Nanobody variants against ribonuclease VapC

The target was ribonuclease VapC from Alphaproteobacteria.

Target sequence: MTAVLDASAALAVIFGEPGEARVRRAMNAGAAMSTVNLAEVVARLARIGRSRDEIARVRESLMAGLAFIDVDESVAVEAGLAIVVTRDHGLSLGDRICLMLAKARGVPVLTADGGMAAVADGLGVTVELIR

Starting nanobody (VHH), numbered sequentially along the chain: DVQLQESGGGLVQAGGSLRLSCAASGSISSFFIVGWWRQAPGKEREFVARILSAGITFLADSVKGRFTISIDSAENTLALQMNRLKPEDTAVYYCFAFNKGDYWGQGTQVTVSS

The predicted pose of the binder on its target:
């Protein structure tokens, strides 16, 4: 895999937001996303009124260009420890999991969230803003 | 190697309607994303509307309530119904598809006169 996406990057492709072209290139090259960030994408679609069947179809289509990675114990522990670095930057547990998955795989994170970029050096993770 | 061809553009008075169509060389329902973008003179290309996974639609805020996007499976075409057109909608409209690569049409001009 060549990159890990957070929910904001995946949603940019889904909704047609600025930066989506960069994310589409990563999906073509074999991008991944944690199942926690998938839950965030699903929650966003549900909140705007999409049905279970509609969301299942979006998820199925995303699988053609995006691998979903379960969070293992090692990544979970690292995401917990990352709070020391991230707490002043307003990052969620999902953000920390995304960063630590990318770190474990030696690949960058793609995100629209500047807060993730701000903690990149402190966590030893490459973060690329899509916009 | 997917080819997309737009049709239906033209000149229309403000408040009027137009229907754009996009024919595809492959099955249009097989793409993760199909949709429409537009580019006004001197501006960057901007998102207008899309259909994901054969039914879920998203529209740009500037066109919500006025534009409708749909797929005609029998004709294998993507359509954009544009109602209550404004001069600000004047642009070249491009058909777009994504599935392991970006595919763009050549564009069709829409001009909305006041």
């Amino acid at each position: 895999m060549t990159a890990v996406l957070d929910a904001s990057a995946a949603l940019a492709v889904i909704f047609g937001e600025p930066g989506e072209a960069r994310v589409r290139r990563a999906m073509n090259a074999g991008a991944a996303m944690s199942t926690v960030n998938l839950a965030e994408v699903v929650a966003r679609l549900a909140r705007i009124g999409r049905s279970r069947d509609e969301i299942a179809r979006v998820r199925e289509s995303l699988m053609a260009g995006l691998a979903f990675i379960d969070v293992d114990e090692s990544v979970a522990v690292e995401a917990g420890l990352a709070i020391v670095v991230t707490r002043d930057h307003g990052l969620s547990l999902g953000d920390r999991i995304c960063l630590m998955l990318a770190k474990a795989r030696g690949v960058p994170v793609l995100t629209a969230d500047g807060g993730m970029a701000a903690v990149a050096d402190g966590l030893g993770v490459t973060v690329e803003l899509i916009r | 190697d997917v080819q997309l061809q737009e049709s239906g553009g033209g000149l229309v008075q403000a408040g009027g309607s137009l229907r754009l169509s996009c024919a595809a060389s492959g099955s249009i329902s097989s793409f993760f994303i199909v949709g429409w973008w537009r580019q006004a003179p001197g501006k960057e290309r901007e998102f207008v509307a899309r259909i994901l996974s054969a039914g879920i639609t998203f529209l740009a805020d500037s066109v919500k309530g006025r534009f409708t996007i749909s797929i005609d499976s029998a004709e294998n075409t993507l359509a954009l119904q544009m109602n209550r057109l404004k001069p600000e909608d004047t642009a070249v409209y491009y058909c777009f598809a994504f599935n392991k690569g970006d595919y763009w049409g050549q564009g069709t001009q829409v001009t909305v006169s006041s």

All structures and binding outcomes here were computed, and none came from an assay.

Modeling suggested that, upon K100S, the binder retained about the same affinity for the target. K100, in CDR3, had only grazed target N28 and A64, and serine still grazed N28, so the lysine probably contributed little. Elsewhere, binder F58 gained contact with target R50 and binder I33 left target V13. The starting design remained the incumbent.

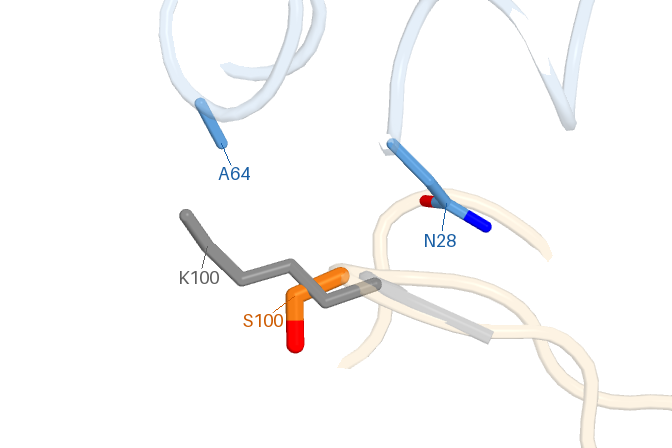
K100S beside target N28 and A64, with the old side chain in gray, the new one in orange and target residues in blue. Here and below, any dashes link polar atoms that lie close in one sampled model; the description keeps to bonds found in a majority of the models.

Within CDR2, the I56R change sharply decreased the predicted affinity and was dropped. I56 had rested against target R50, E54 and V58, whereas the arginine variant could not be placed reliably on the target. A long, positive side chain may have been a poor substitute for a compact, hydrophobic one so near target R50, even with the acidic E54 close by.

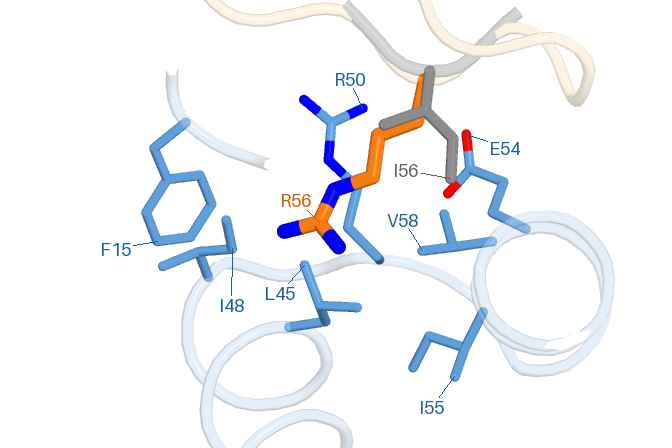
I56R laid onto the earlier design's pose, near target R50, E54 and V58.

With D102E, the binder was expected to bind less avidly, and the incumbent stayed. Both acids at this CDR3 position lay against target R24 and formed a salt bridge with it, and the variant even added contact between binder L52 and target V58. The contacts therefore did not explain the decline, although the longer glutamate may have paid more in flexibility to make the same pairing.

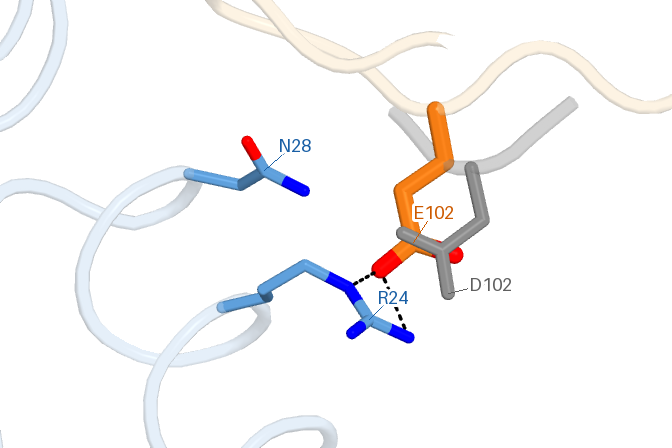
D102E with target R24 and N28.

The L52Y form of the binder was predicted to grip the target far less tightly and was discarded. L52, in CDR2, had made a hydrophobic contact with target I14. With tyrosine, no dependable binding arrangement emerged, suggesting that this spot could not accommodate a large ring with a polar tip.

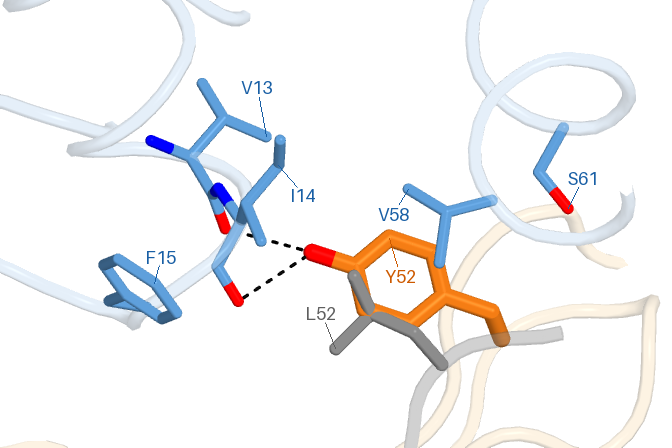
L52Y among target V13, I14, F15, V58 and S61.

Modeling suggested that, upon F98I, the binder lost much of its affinity, so F98 was kept. This CDR3 ring had lain against target R24 and M27, and without it the position of the binder became uncertain. Aromatic faces pair well with both arginine and methionine, and isoleucine, though also hydrophobic, presumably could not supply that broad, flat surface.

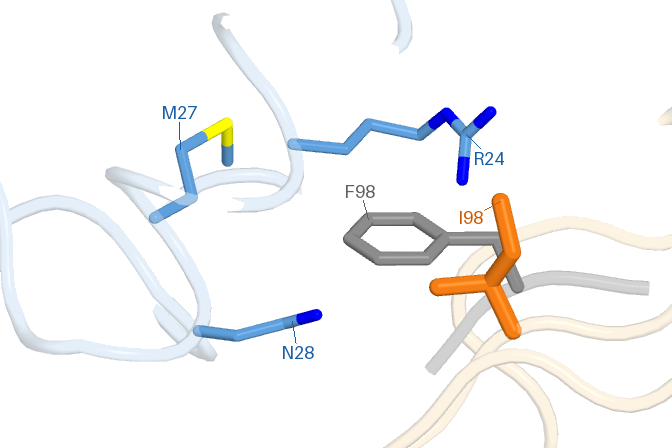
F98I with target R24, M27 and N28.

Within CDR2, the F58T change decreased the computed affinity and was not adopted. F58 had touched a hydrophobic patch made of target I14, F15 and I48, of which threonine reached only F15. Binder R50 gained contact with target G16, but binder I33 left target V13, binder I56 left target E54, and the backbone of binder T57 lost its hydrogen bond to target R50. A partly polar side chain seemed a weaker match for this patch.

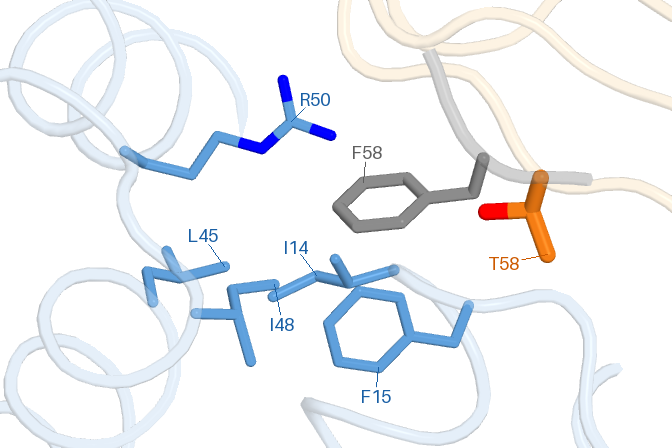
F58T near target I14, F15, I48 and R50.

With S53M/D102S, the binder was expected to bind far less avidly, and neither mutation was kept. S53, in CDR2, had hydrogen-bonded to target S61 and the backbone of target R57, while D102 had formed the salt bridge with target R24. The variant gave no trustworthy model of the complex. Methionine lacks the hydroxyl and serine lacks the charge, so either mutation, or both, could have been responsible.

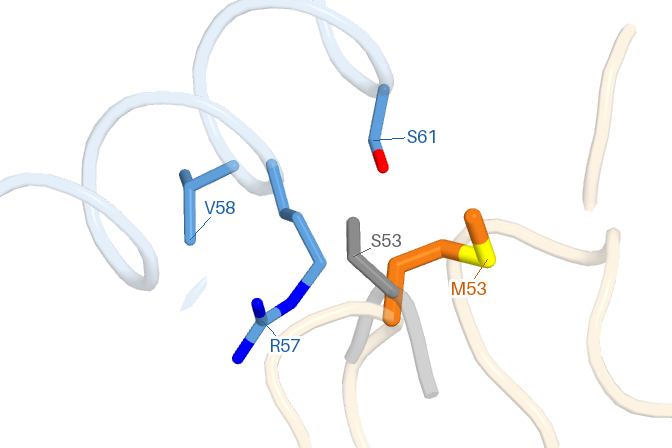
The S53M mutation of S53M/D102S, with target R57, V58 and S61.

The F58E form was predicted to grip the target far less tightly and was set aside. The ring's contacts with target I14, F15 and I48 gave way to a complex that could not be modeled with any certainty. Stripping water from a carboxylate to bury it against hydrophobic residues is costly, and nearby target R50 apparently did not compensate.

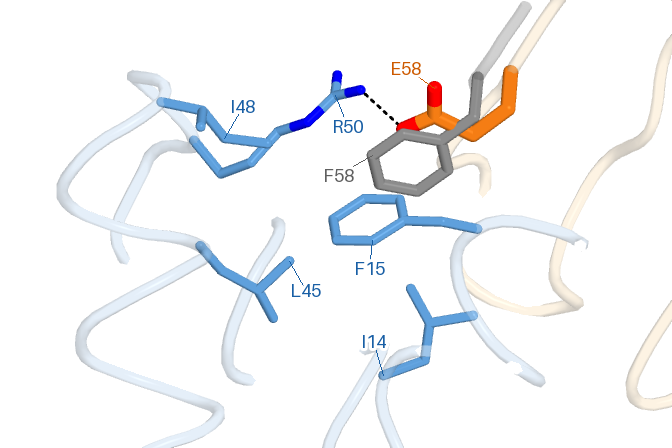
F58E near target I14, F15, I48 and R50.

Modeling suggested that, upon F58I, the binder gained affinity, and this variant became the incumbent. Like threonine, isoleucine kept target F15 but gave up I14 and I48, and the hydrogen bond from the binder T57 backbone to target R50 again disappeared. The contacts did not show why it surpassed phenylalanine. Its advantage over threonine and glutamate, however, suggested that the position needed a nonpolar side chain, which did not have to be aromatic.

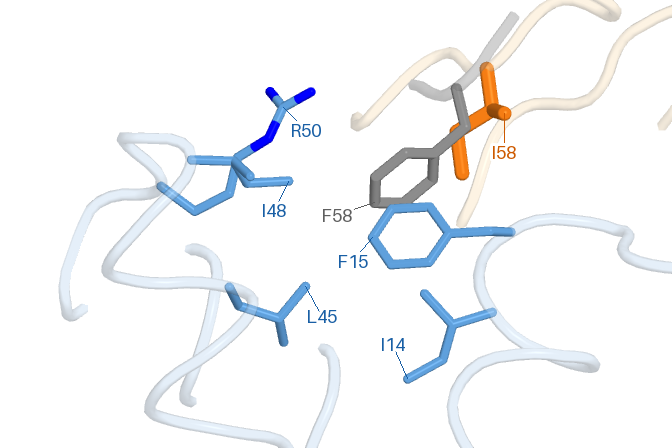
F58I near target I14, F15, I48 and R50.

Within CDR1, the F32D change greatly decreased the predicted affinity, leaving the incumbent in place. F32 had sat against target S61 and L62, and the aspartate variant found no convincing placement. Swapping a large hydrophobic ring for a short acid probably removed useful surface while putting a charge beside the target's leucine.

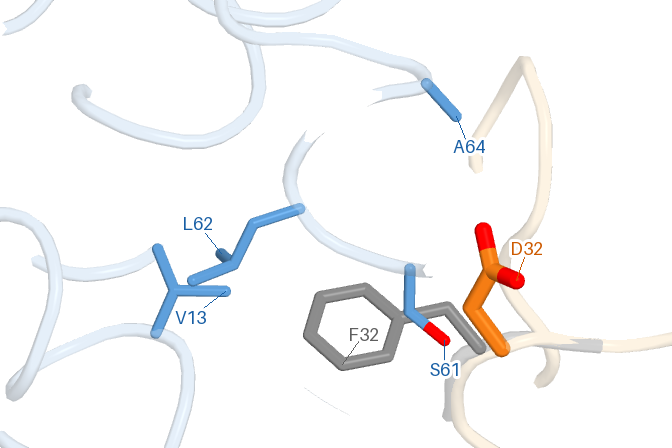
F32D laid onto the earlier design's pose, near target V13, S61, L62 and A64.

With L52I/K100R, the binder was expected to bind more avidly, and both mutations joined F58I in the incumbent. L52 had by then only skimmed target I14 and V58, whereas I52 sat firmly against I14. R100, like the lysine, merely brushed target N28 and A64. Binder F32 gained contact with target V13, binder S53 settled against target R57 and hydrogen-bonded to its backbone, and binder A54 left target E54. These shifts hinted at a better seated CDR2, but neither mutation was tested alone, so the credit could not be assigned.

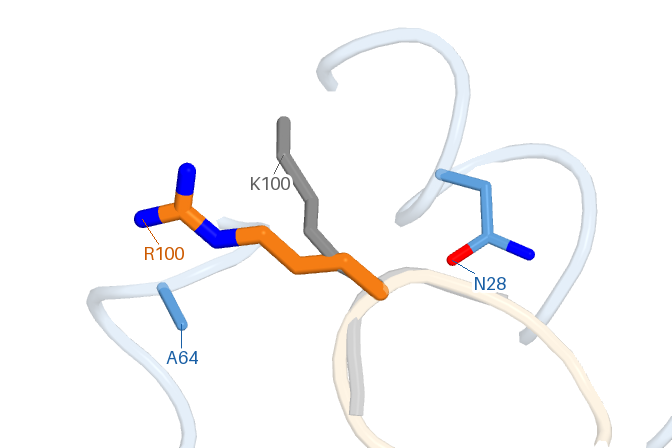
The K100R mutation of L52I/K100R, with target N28 and A64.

The G101A form was predicted to grip the target more tightly and became the new incumbent. The G101 backbone, in CDR3, had hydrogen-bonded to target N28, which alanine only grazed, and binder S53 also lost a bond from its own backbone to target R57. In exchange, binder R100 settled against N28 and hydrogen-bonded to the backbone of target M27. Alanine allows fewer backbone conformations than glycine, so it may have helped by holding the loop in a shape that engaged the neighboring arginine.

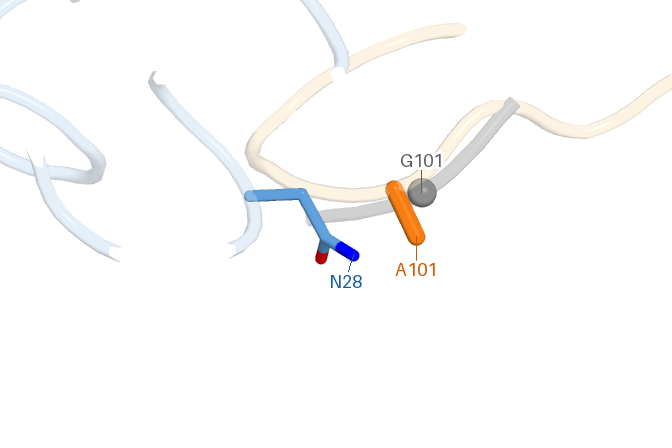
G101A beside target N28.

Modeling suggested that, upon F98I in this updated background, the binder again lost much of its affinity, and the mutation was rejected. F98 had still been resting on target R24 and M27, and isoleucine once more left the binding geometry unresolved. The mutations acquired in between had evidently not made the ring dispensable.

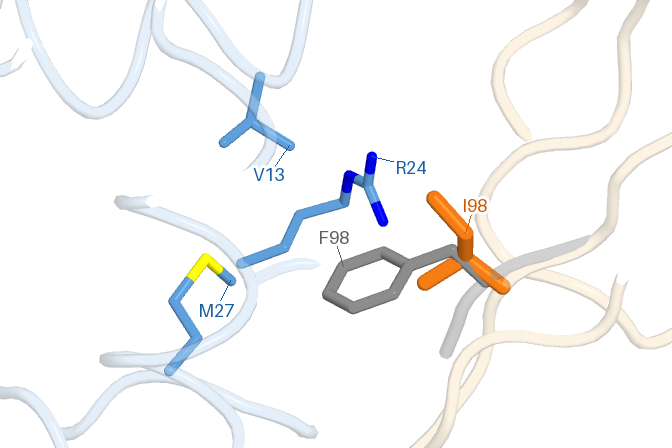
F98I with target V13, R24 and M27.

Within CDR2, the I52M change sharply decreased the computed affinity, so I52 stayed. Methionine still met target I14, and binder A54 regained target E54. However, framework residues W37 and F47 lost their respective contacts with target E20 and G16, and binder S53 no longer lay against target R57. The longer side chain may have nudged the whole binder out of position. Together with L52Y, this suggested a preference for a compact, branched aliphatic residue.

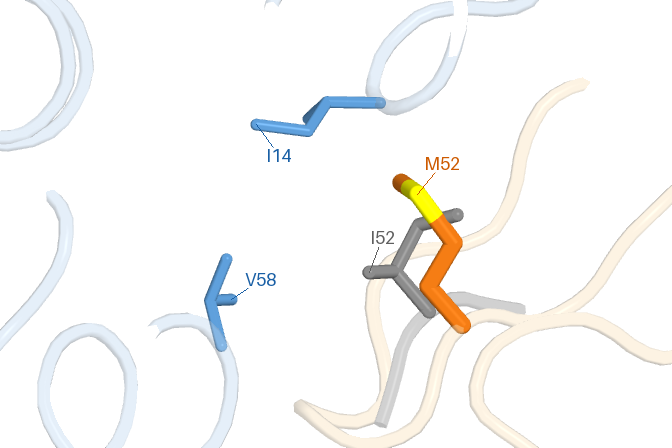
I52M with target I14 and V58.

With T57S, the binder was expected to bind about as before, and the incumbent was unchanged. In that design, CDR2 residue T57 had no lasting contact with the target, and serine came only fleetingly near target R50. Removing a methyl group that was not engaging the target seemed to matter little.

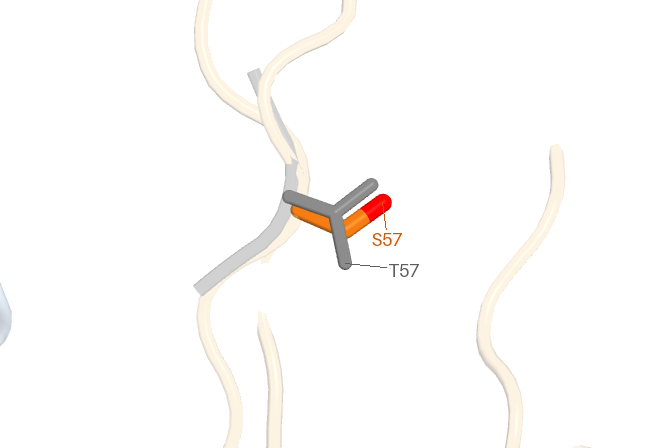
T57S, with no target residue close enough to be drawn.

The F32L/S53L form was predicted to grip the target far less tightly and was not carried forward. F32 had spanned target V13, I14, S61 and L62, but leucine kept only S61, to which its backbone now hydrogen-bonded. L53 still touched target R57 but lost target V58 and the serine's hydrogen bonds to S61 and the R57 backbone. Binder R100 gained target A64 and G65, while binder F47 left target G16 and binder I56 left target E54. Lost hydrophobic coverage and lost hydrogen bonds were both plausible causes, and the double mutation could not separate them.

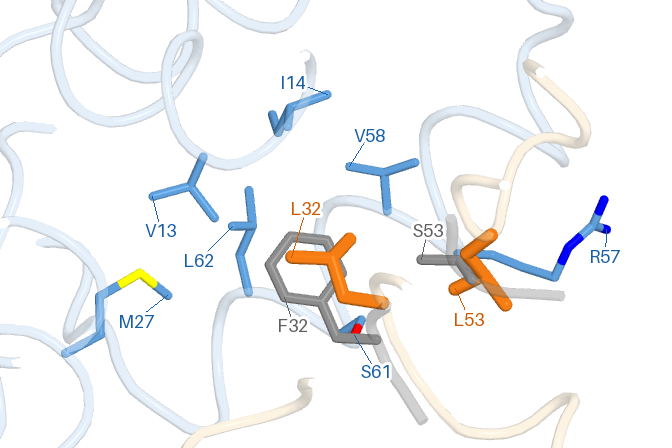
F32L/S53L among target V13, I14, R57, V58, S61 and L62.

The best design overall was L52I/F58I/K100R/G101A, which was predicted to bind far better than the starting nanobody, with a confidently modeled interface.

Final sequence: DVQLQESGGGLVQAGGSLRLSCAASGSISSFFIVGWWRQAPGKEREFVARIISAGITILADSVKGRFTISIDSAENTLALQMNRLKPEDTAVYYCFAFNRADYWGQGTQVTVSS

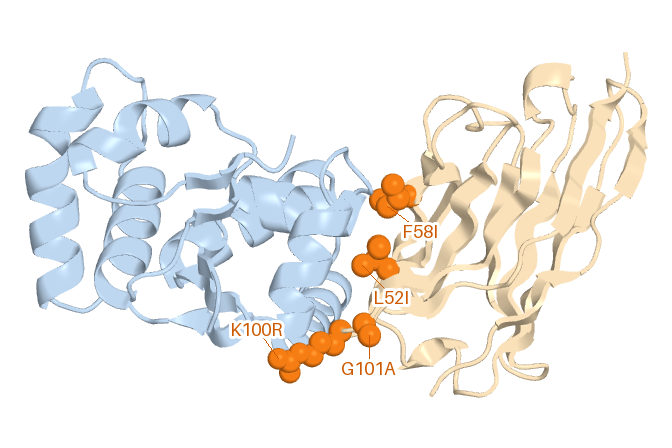
The whole final complex, with the target in pale blue, the binder in pale orange and side chains that differ from the start as orange spheres.

The predictions favored covering the target's hydrophobic surface with closely fitting nonpolar side chains: binder F32 over V13, I14 and L62, and isoleucines at binder positions 52, 56 and 58 against I14, R50/E54 and F15, respectively. Around target R24, they favored an aromatic ring at binder position 98, which also reached M27, and aspartate over glutamate at 102. Alanine was preferred to glycine at 101, alongside an R100 that hydrogen-bonded to the backbone of target M27 and N28. Binder S53 provided hydrogen bonds to target R57 and S61 and appeared worth keeping, although it was only replaced in double mutants. Binder I33, W37, F47, R50 and F96 also carried the interface, with R50 forming a salt bridge to target E20, but were never varied.

The predictions argued against aspartate at binder position 32, arginine at 56, polar or acidic residues at 58, bulky or long side chains at 52, and loss of the ring at 98. Serine was tolerated at 57 and, in the starting design, at 100, but brought no predicted gain.